Mutations in a minibinder against a bacterial intermediate-associated protein 30 domain

The target is a bacterial NADH:ubiquinone oxidoreductase intermediate-associated protein 30 domain-containing protein.

Target sequence: MLTVIDALEAPHPLAGNGAVWRVVTDGVMGGISRAVLARETVAGRPALRLRGEVRLENDGGFVQMALDLAPDGGPVDAAGFAGLELDVLGNGEGYGLHLRTTDIARPWQSYRQGFAAPPAWTTVRLPFAGFVPHRTDVPLDTRRLRRVGLVAIGRAFAADLSLGRLAFYGPA

Starting minibinder, the initial reference: MTREELLEMFKRIRDGFIEQIKRNQNAIFEKDGLYLLLEGDLLGEDPFEGGTVDVYINEELIATYDIEDFIALVQRIVEELE

Modelled complex:
């Protein structure tokens, strides 16, 4: 069972679920990290492409493309699925998928799982069971998903990550 | 933190947030218990209208400002420190 969240058919910044893609950085102190998010054809395929520079100055350094899983910001019940599936093309670097739920109210809290993005279109599956809490003791409740982020973080590097499709996969 | 260090920090906040607003991008600043979250209005025509900055001190939300009010506040702080 597969439920598509975004197949990149709507004009940027709109996603197929009616929500909007956003860029987030934490390099505001001195403007160190920079990011661009754009719809592009990448290796023959329509994509949403995140490019940027991750810098670590001032205890920061990430660039992210983020999407609410519903346009009203309400929870999405994904308990019938096993996880998230991504079609990605990157620059050979590792990236993270960050989830948020309506149970975690603070913007620094999330559930995180890493993935590699090779320089060829690759389908990656991220099971819900593999997400690790960050700055929260609240368990991940897959009935209450709110937001997803694709994140370049943790070291200084050039981020270049293209997304061709985002979906829930299953059953659980 | 010295007065000079505070002045430099608030100048960086002002200039960095203005840059992110012009680029229509969200932003986070976090240092010494201060956490600022800029969320823009991506579908609006004026990036300086319709967005907010949330201010957290020691993990507690203390205020939410409209973009223009936040920039004016930071500019006043910079002027008082100069």

All structures here are computed, so every effect on binding is a prediction rather than a measurement.

1. G16T replaces a glycine in the binder's first helix that grazes target V28. Predicted binding is much weaker, and the mutant cannot be placed reliably on the target. There is probably too little room beside V28 for a branched side chain, and threonine also suits helices poorly.

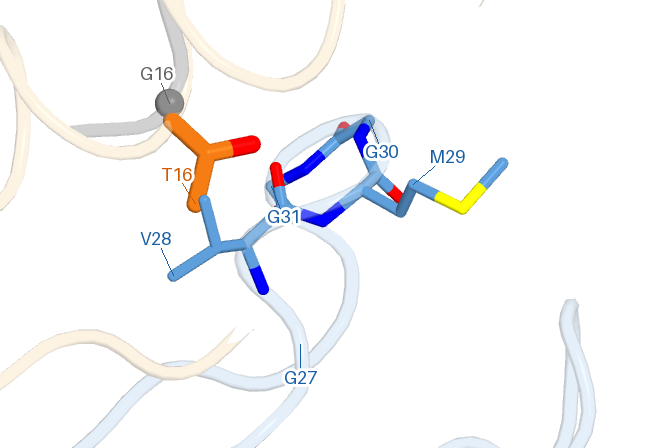
G16T overlaid on the reference pose near target V28 and M29, with the old side chain gray, the new one orange and target residues blue. The close-ups each come from a single predicted structure, whose polar contacts are dashed; the text follows the consensus of the predictions, so the two can differ.

2. N26K+L37E alters both of the binder's first two strands. N26 makes backbone hydrogen bonds with target V23 and rests against target V24, while L37 contacts target P107. The pair is predicted to impair binding severely, leaving no dependable complex. Both mutations bring charge to nonpolar contacts, and either could be responsible.

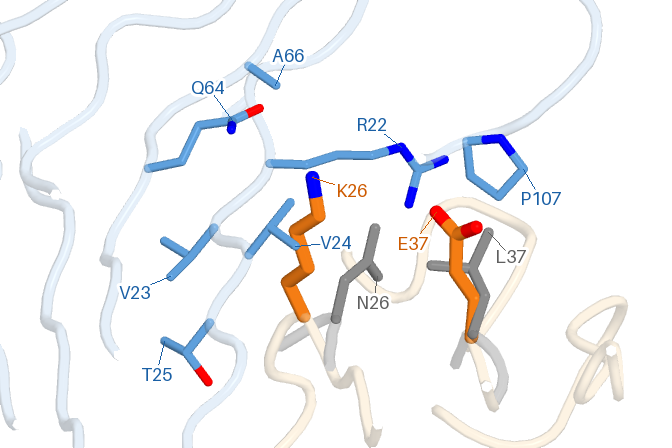
N26K+L37E overlaid on the reference pose, with target V23, V24 and P107.

3. In F17V+E39M, the binder gives up a helix phenylalanine lying against target V28 and a second-strand glutamate that forms a salt bridge with target R147. Predicted binding is weaker. The valine scarcely reaches V28, and the methionine finds no lasting partner. New contacts from binder I13, Q20 and L38 apparently cannot offset the lost packing and charge pairing.

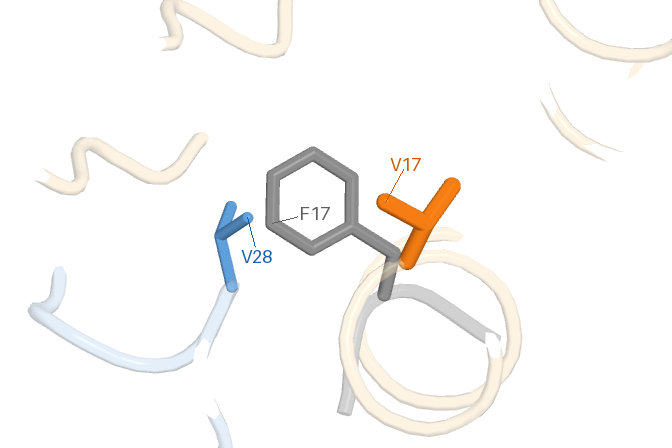
F17V beside target V28.

4. L37F+Y56G changes the binder's L37, which touches target P107, and third-strand Y56, which covers target P107 and W108. This mutant is predicted to impair binding. F37 only brushes target R147, and G56 hardly meets W108. Despite some added contacts elsewhere, uncovering the proline and tryptophan is a likely cost.

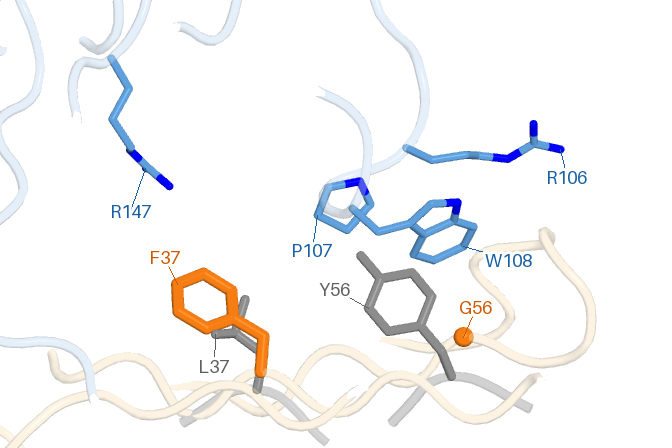
L37F+Y56G with target R106, P107, W108 and R147.

5. N26F+I28Y acts where the binder's first strand pairs with target V23 and T25 through the backbone. The I28 side chain also sits against target V24, D26 and F62. Predicted binding is far weaker, with no convincing arrangement of the two proteins. The aromatic rings may be too bulky to let the strands meet.

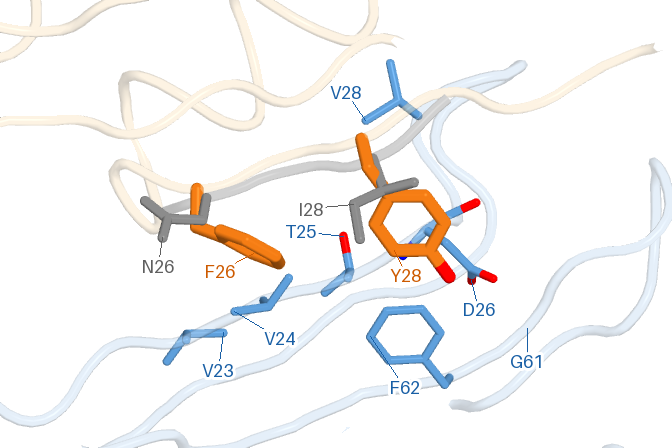
N26F+I28Y overlaid on the reference pose, with target V23, V24, T25 and F62.

6. K31R+E39F replaces the binder's first-strand lysine, which leans on target M29, and the glutamate paired with target R147. A large loss of binding is predicted, and the binder's position becomes uncertain. Since lysine to arginine keeps the charge, the missing salt bridge is the more obvious suspect, although the bulk of either new residue could matter.

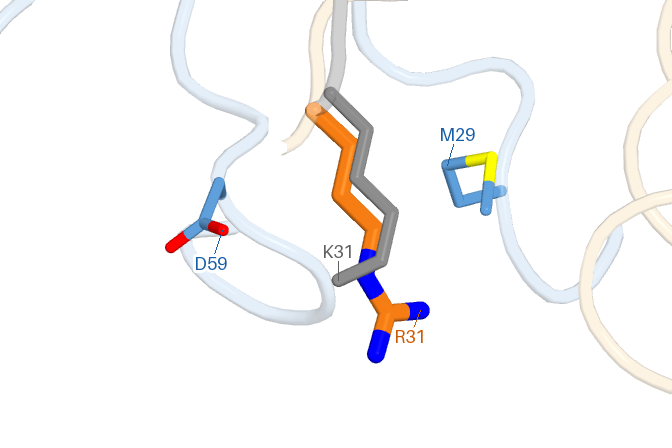
K31R near target M29 and D59.

7. A27N+F29Y changes first-strand binder residues that contact target V28 and M29, respectively. Predicted binding is much weaker, and no trustworthy complex emerges. Each mutation adds size and a polar group beside a hydrophobic target loop, where an amide or hydroxyl might be buried without a partner.

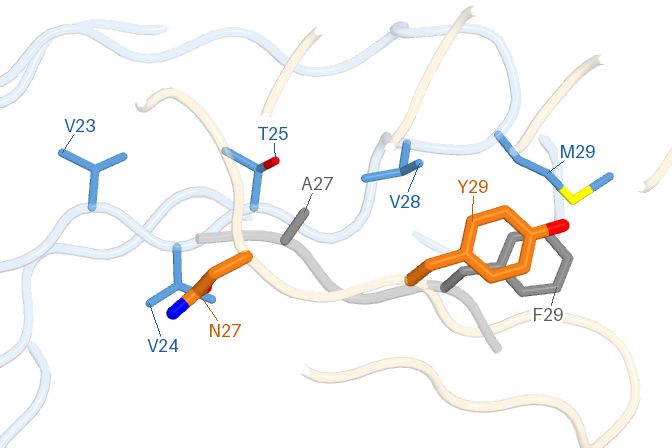
A27N+F29Y overlaid on the reference pose, with target V28 and M29.

8. F29L exchanges the binder phenylalanine that meets target M29 for leucine. The mutation is predicted to improve binding, and this mutant becomes the reference. L29 touches target V28 as well as M29, suggesting that a smaller, more flexible hydrophobic side chain fits this loop better. Farther away, binder L42 gains contact with target P13 and V20, and binder R23 no longer sits close to the like-charged target R34.

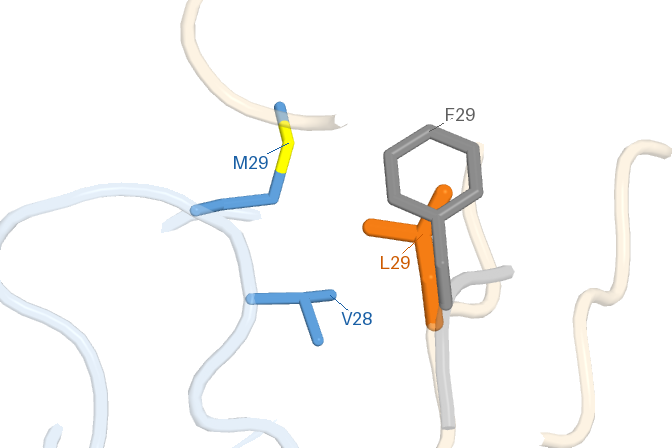
F29L with target V28 and M29.

9. N26M+E30Y replaces binder N26, whose backbone bonds to target V23 and T25 in the reference, and binder E30, which forms a salt bridge with target R135. Against the F29L reference, predicted binding is far weaker, and the binding mode is unresolved. Tyrosine cannot supply the negative charge, and methionine may crowd the paired strands, but their effects cannot be separated.

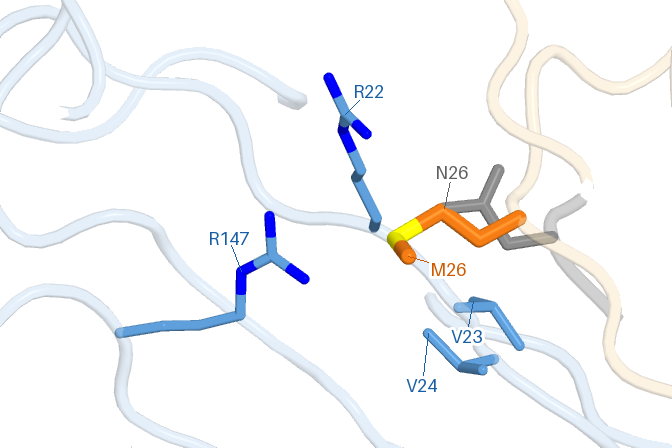
N26M with target R22, V23, V24 and R147.

10. E19L+E59H combines a binder helix position that has no persistent target contact with a loop glutamate that rests on target W108 and pairs with target R135. The result is weaker predicted binding. L19 remains out of contact. H59 keeps the W108 contact and makes a backbone hydrogen bond to target R106, but the salt bridge is gone, which plausibly explains the decline.

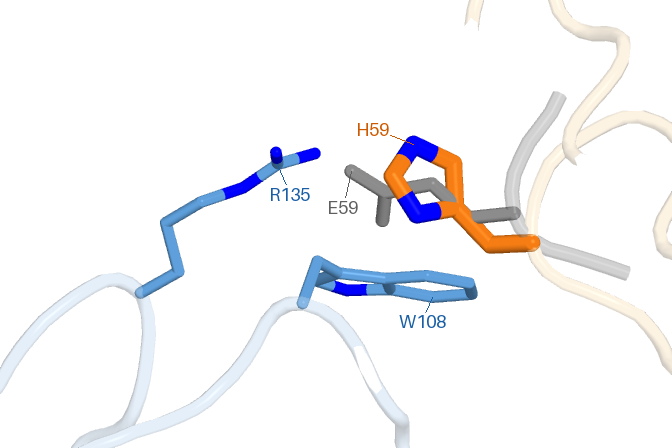
E59H with target W108 and R135.

11. I13L+L29P alters two binder residues facing target V28 and M29: the helix residue I13 touches them lightly, and L29 more fully. The mutant is predicted to impair binding greatly and has no well-defined placement. Proline lacks a backbone amide hydrogen and may distort the first strand, though a contribution from I13L cannot be excluded.

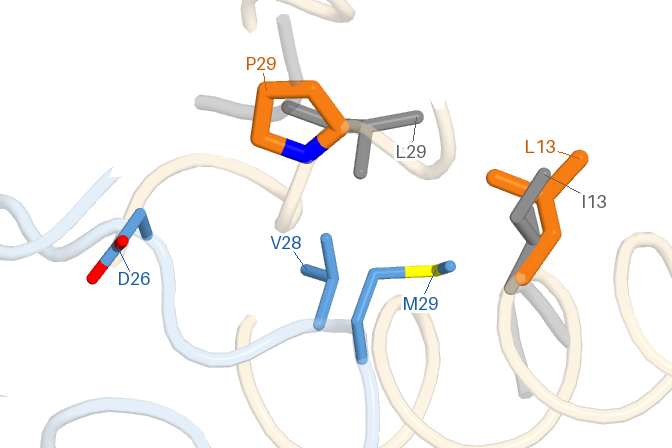
I13L+L29P overlaid on the reference pose, with target D26, V28 and M29.

12. I13L+E39K makes the same change near target V28 and M29 while reversing the charge of the binder residue paired with target R147. Predicted binding is again much weaker. L13 settles against M29, but K39 has no stable partner, and binder R23 returns to the vicinity of target R34. Replacing attraction to R147 with possible repulsion is the likeliest cause, consistent with the other mutants lacking E39.

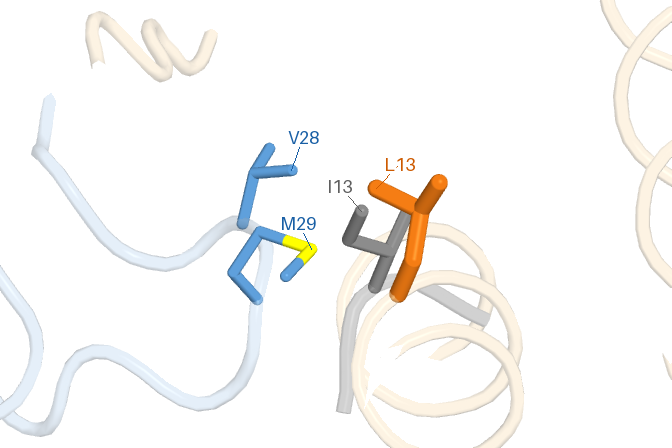
I13L with target V28 and M29.

13. G40S+L42V lies in the loop after the binder's second strand. G40 makes a backbone hydrogen bond to target R22, and L42 contacts target P13, V20 and R22. Predicted binding is stronger, so both mutations join F29L in the reference. S40 retains the hydrogen bond, while V42 contacts only V20 in this model. The contacts do not explain the gain, though serine might stiffen the loop.

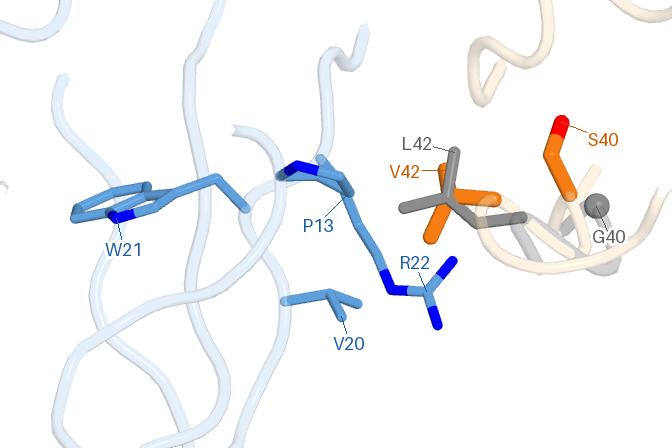
G40S+L42V with target P13, V20, W21 and R22.

14. N24R+N26S changes a binder loop residue with no regular target contact, along with the asparagine that pairs with target V23 and T25 and touches target V24. This pair is predicted to improve binding and is carried forward. R24 finds no steady partner, S26 preserves the asparagine's contacts, and binder M9 loses touch with target M29. Serine may fit the strand junction more easily, but the contacts show no clear cause and neither mutation is tested alone.

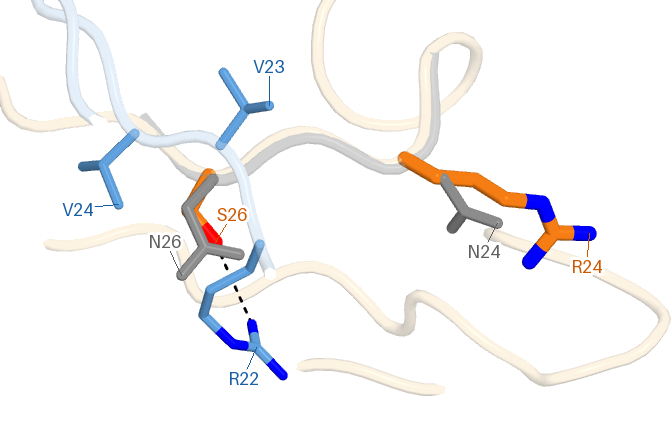
N24R+N26S with target R22, V23 and V24.

15. L29F+V42L restores two starting residues of the binder. In the current reference, L29 contacts target V28 and M29, and V42 contacts target P13, V20 and R22. Predicted binding is weaker, and the reference stands. F29 misses M29, L42 misses P13, and binder F17 loses V28. This agrees with the advantage of leucine at position 29 but does not isolate the effect at 42.

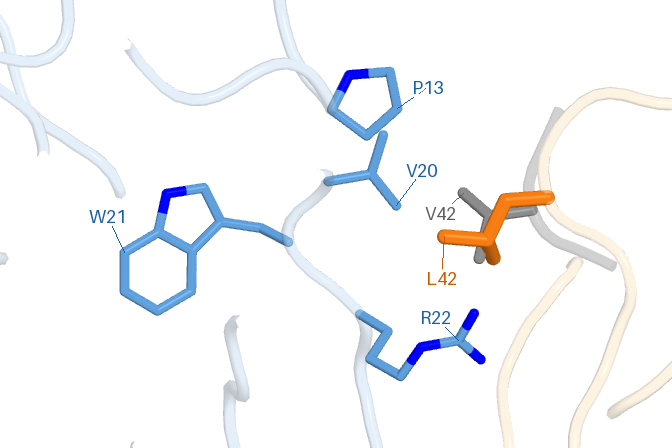
V42L with target P13, V20, W21 and R22.

The best design overall is mutant 14, which carries N24R+N26S+F29L+G40S+L42V. Its complex is modelled with confidence, and its predicted binding is far stronger than that of the starting design.

Final sequence: MTREELLEMFKRIRDGFIEQIKRRQSAILEKDGLYLLLESDVLGEDPFEGGTVDVYINEELIATYDIEDFIALVQRIVEELE

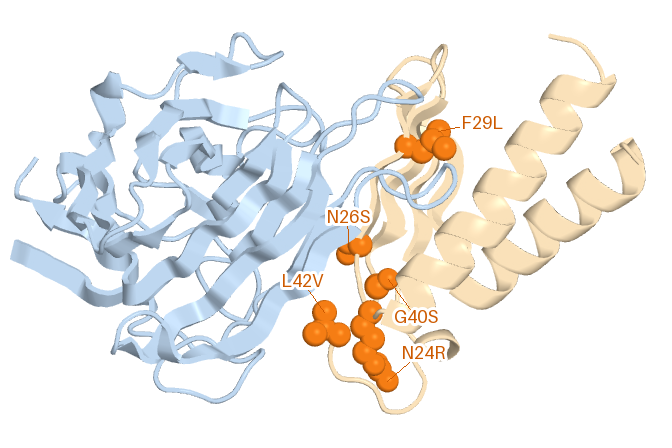
The final complex, with the target pale blue, the binder pale orange and side chains that differ from the start as orange spheres.

For this target, the predictions favor a binder strand that pairs with target V23 and T25, with a small residue such as serine at binder position 26 and isoleucine at 28 against target V24 and F62. The target's V28 and M29 loop is best met by binder L29 and F17, with G16 and A27 left small. Binder L37, Y35 and Y56 provide hydrophobic and aromatic cover for target P107 and W108, while the loop bearing S40 and V42 meets target P13, V20 and R22. Acidic side chains suit the target's arginines: binder E39 pairs with R22 and R147, E30 and E59 with R135, and E60 with R106.

The predictions argue against removing or reversing these negative charges, putting large side chains at binder position 26 or proline in the pairing strand, and bringing polar groups to the hydrophobic contacts. Only the preferences for glycine over threonine at 16 and leucine over phenylalanine at 29 rest on single mutations. The others are inferred from paired changes or modelled contacts.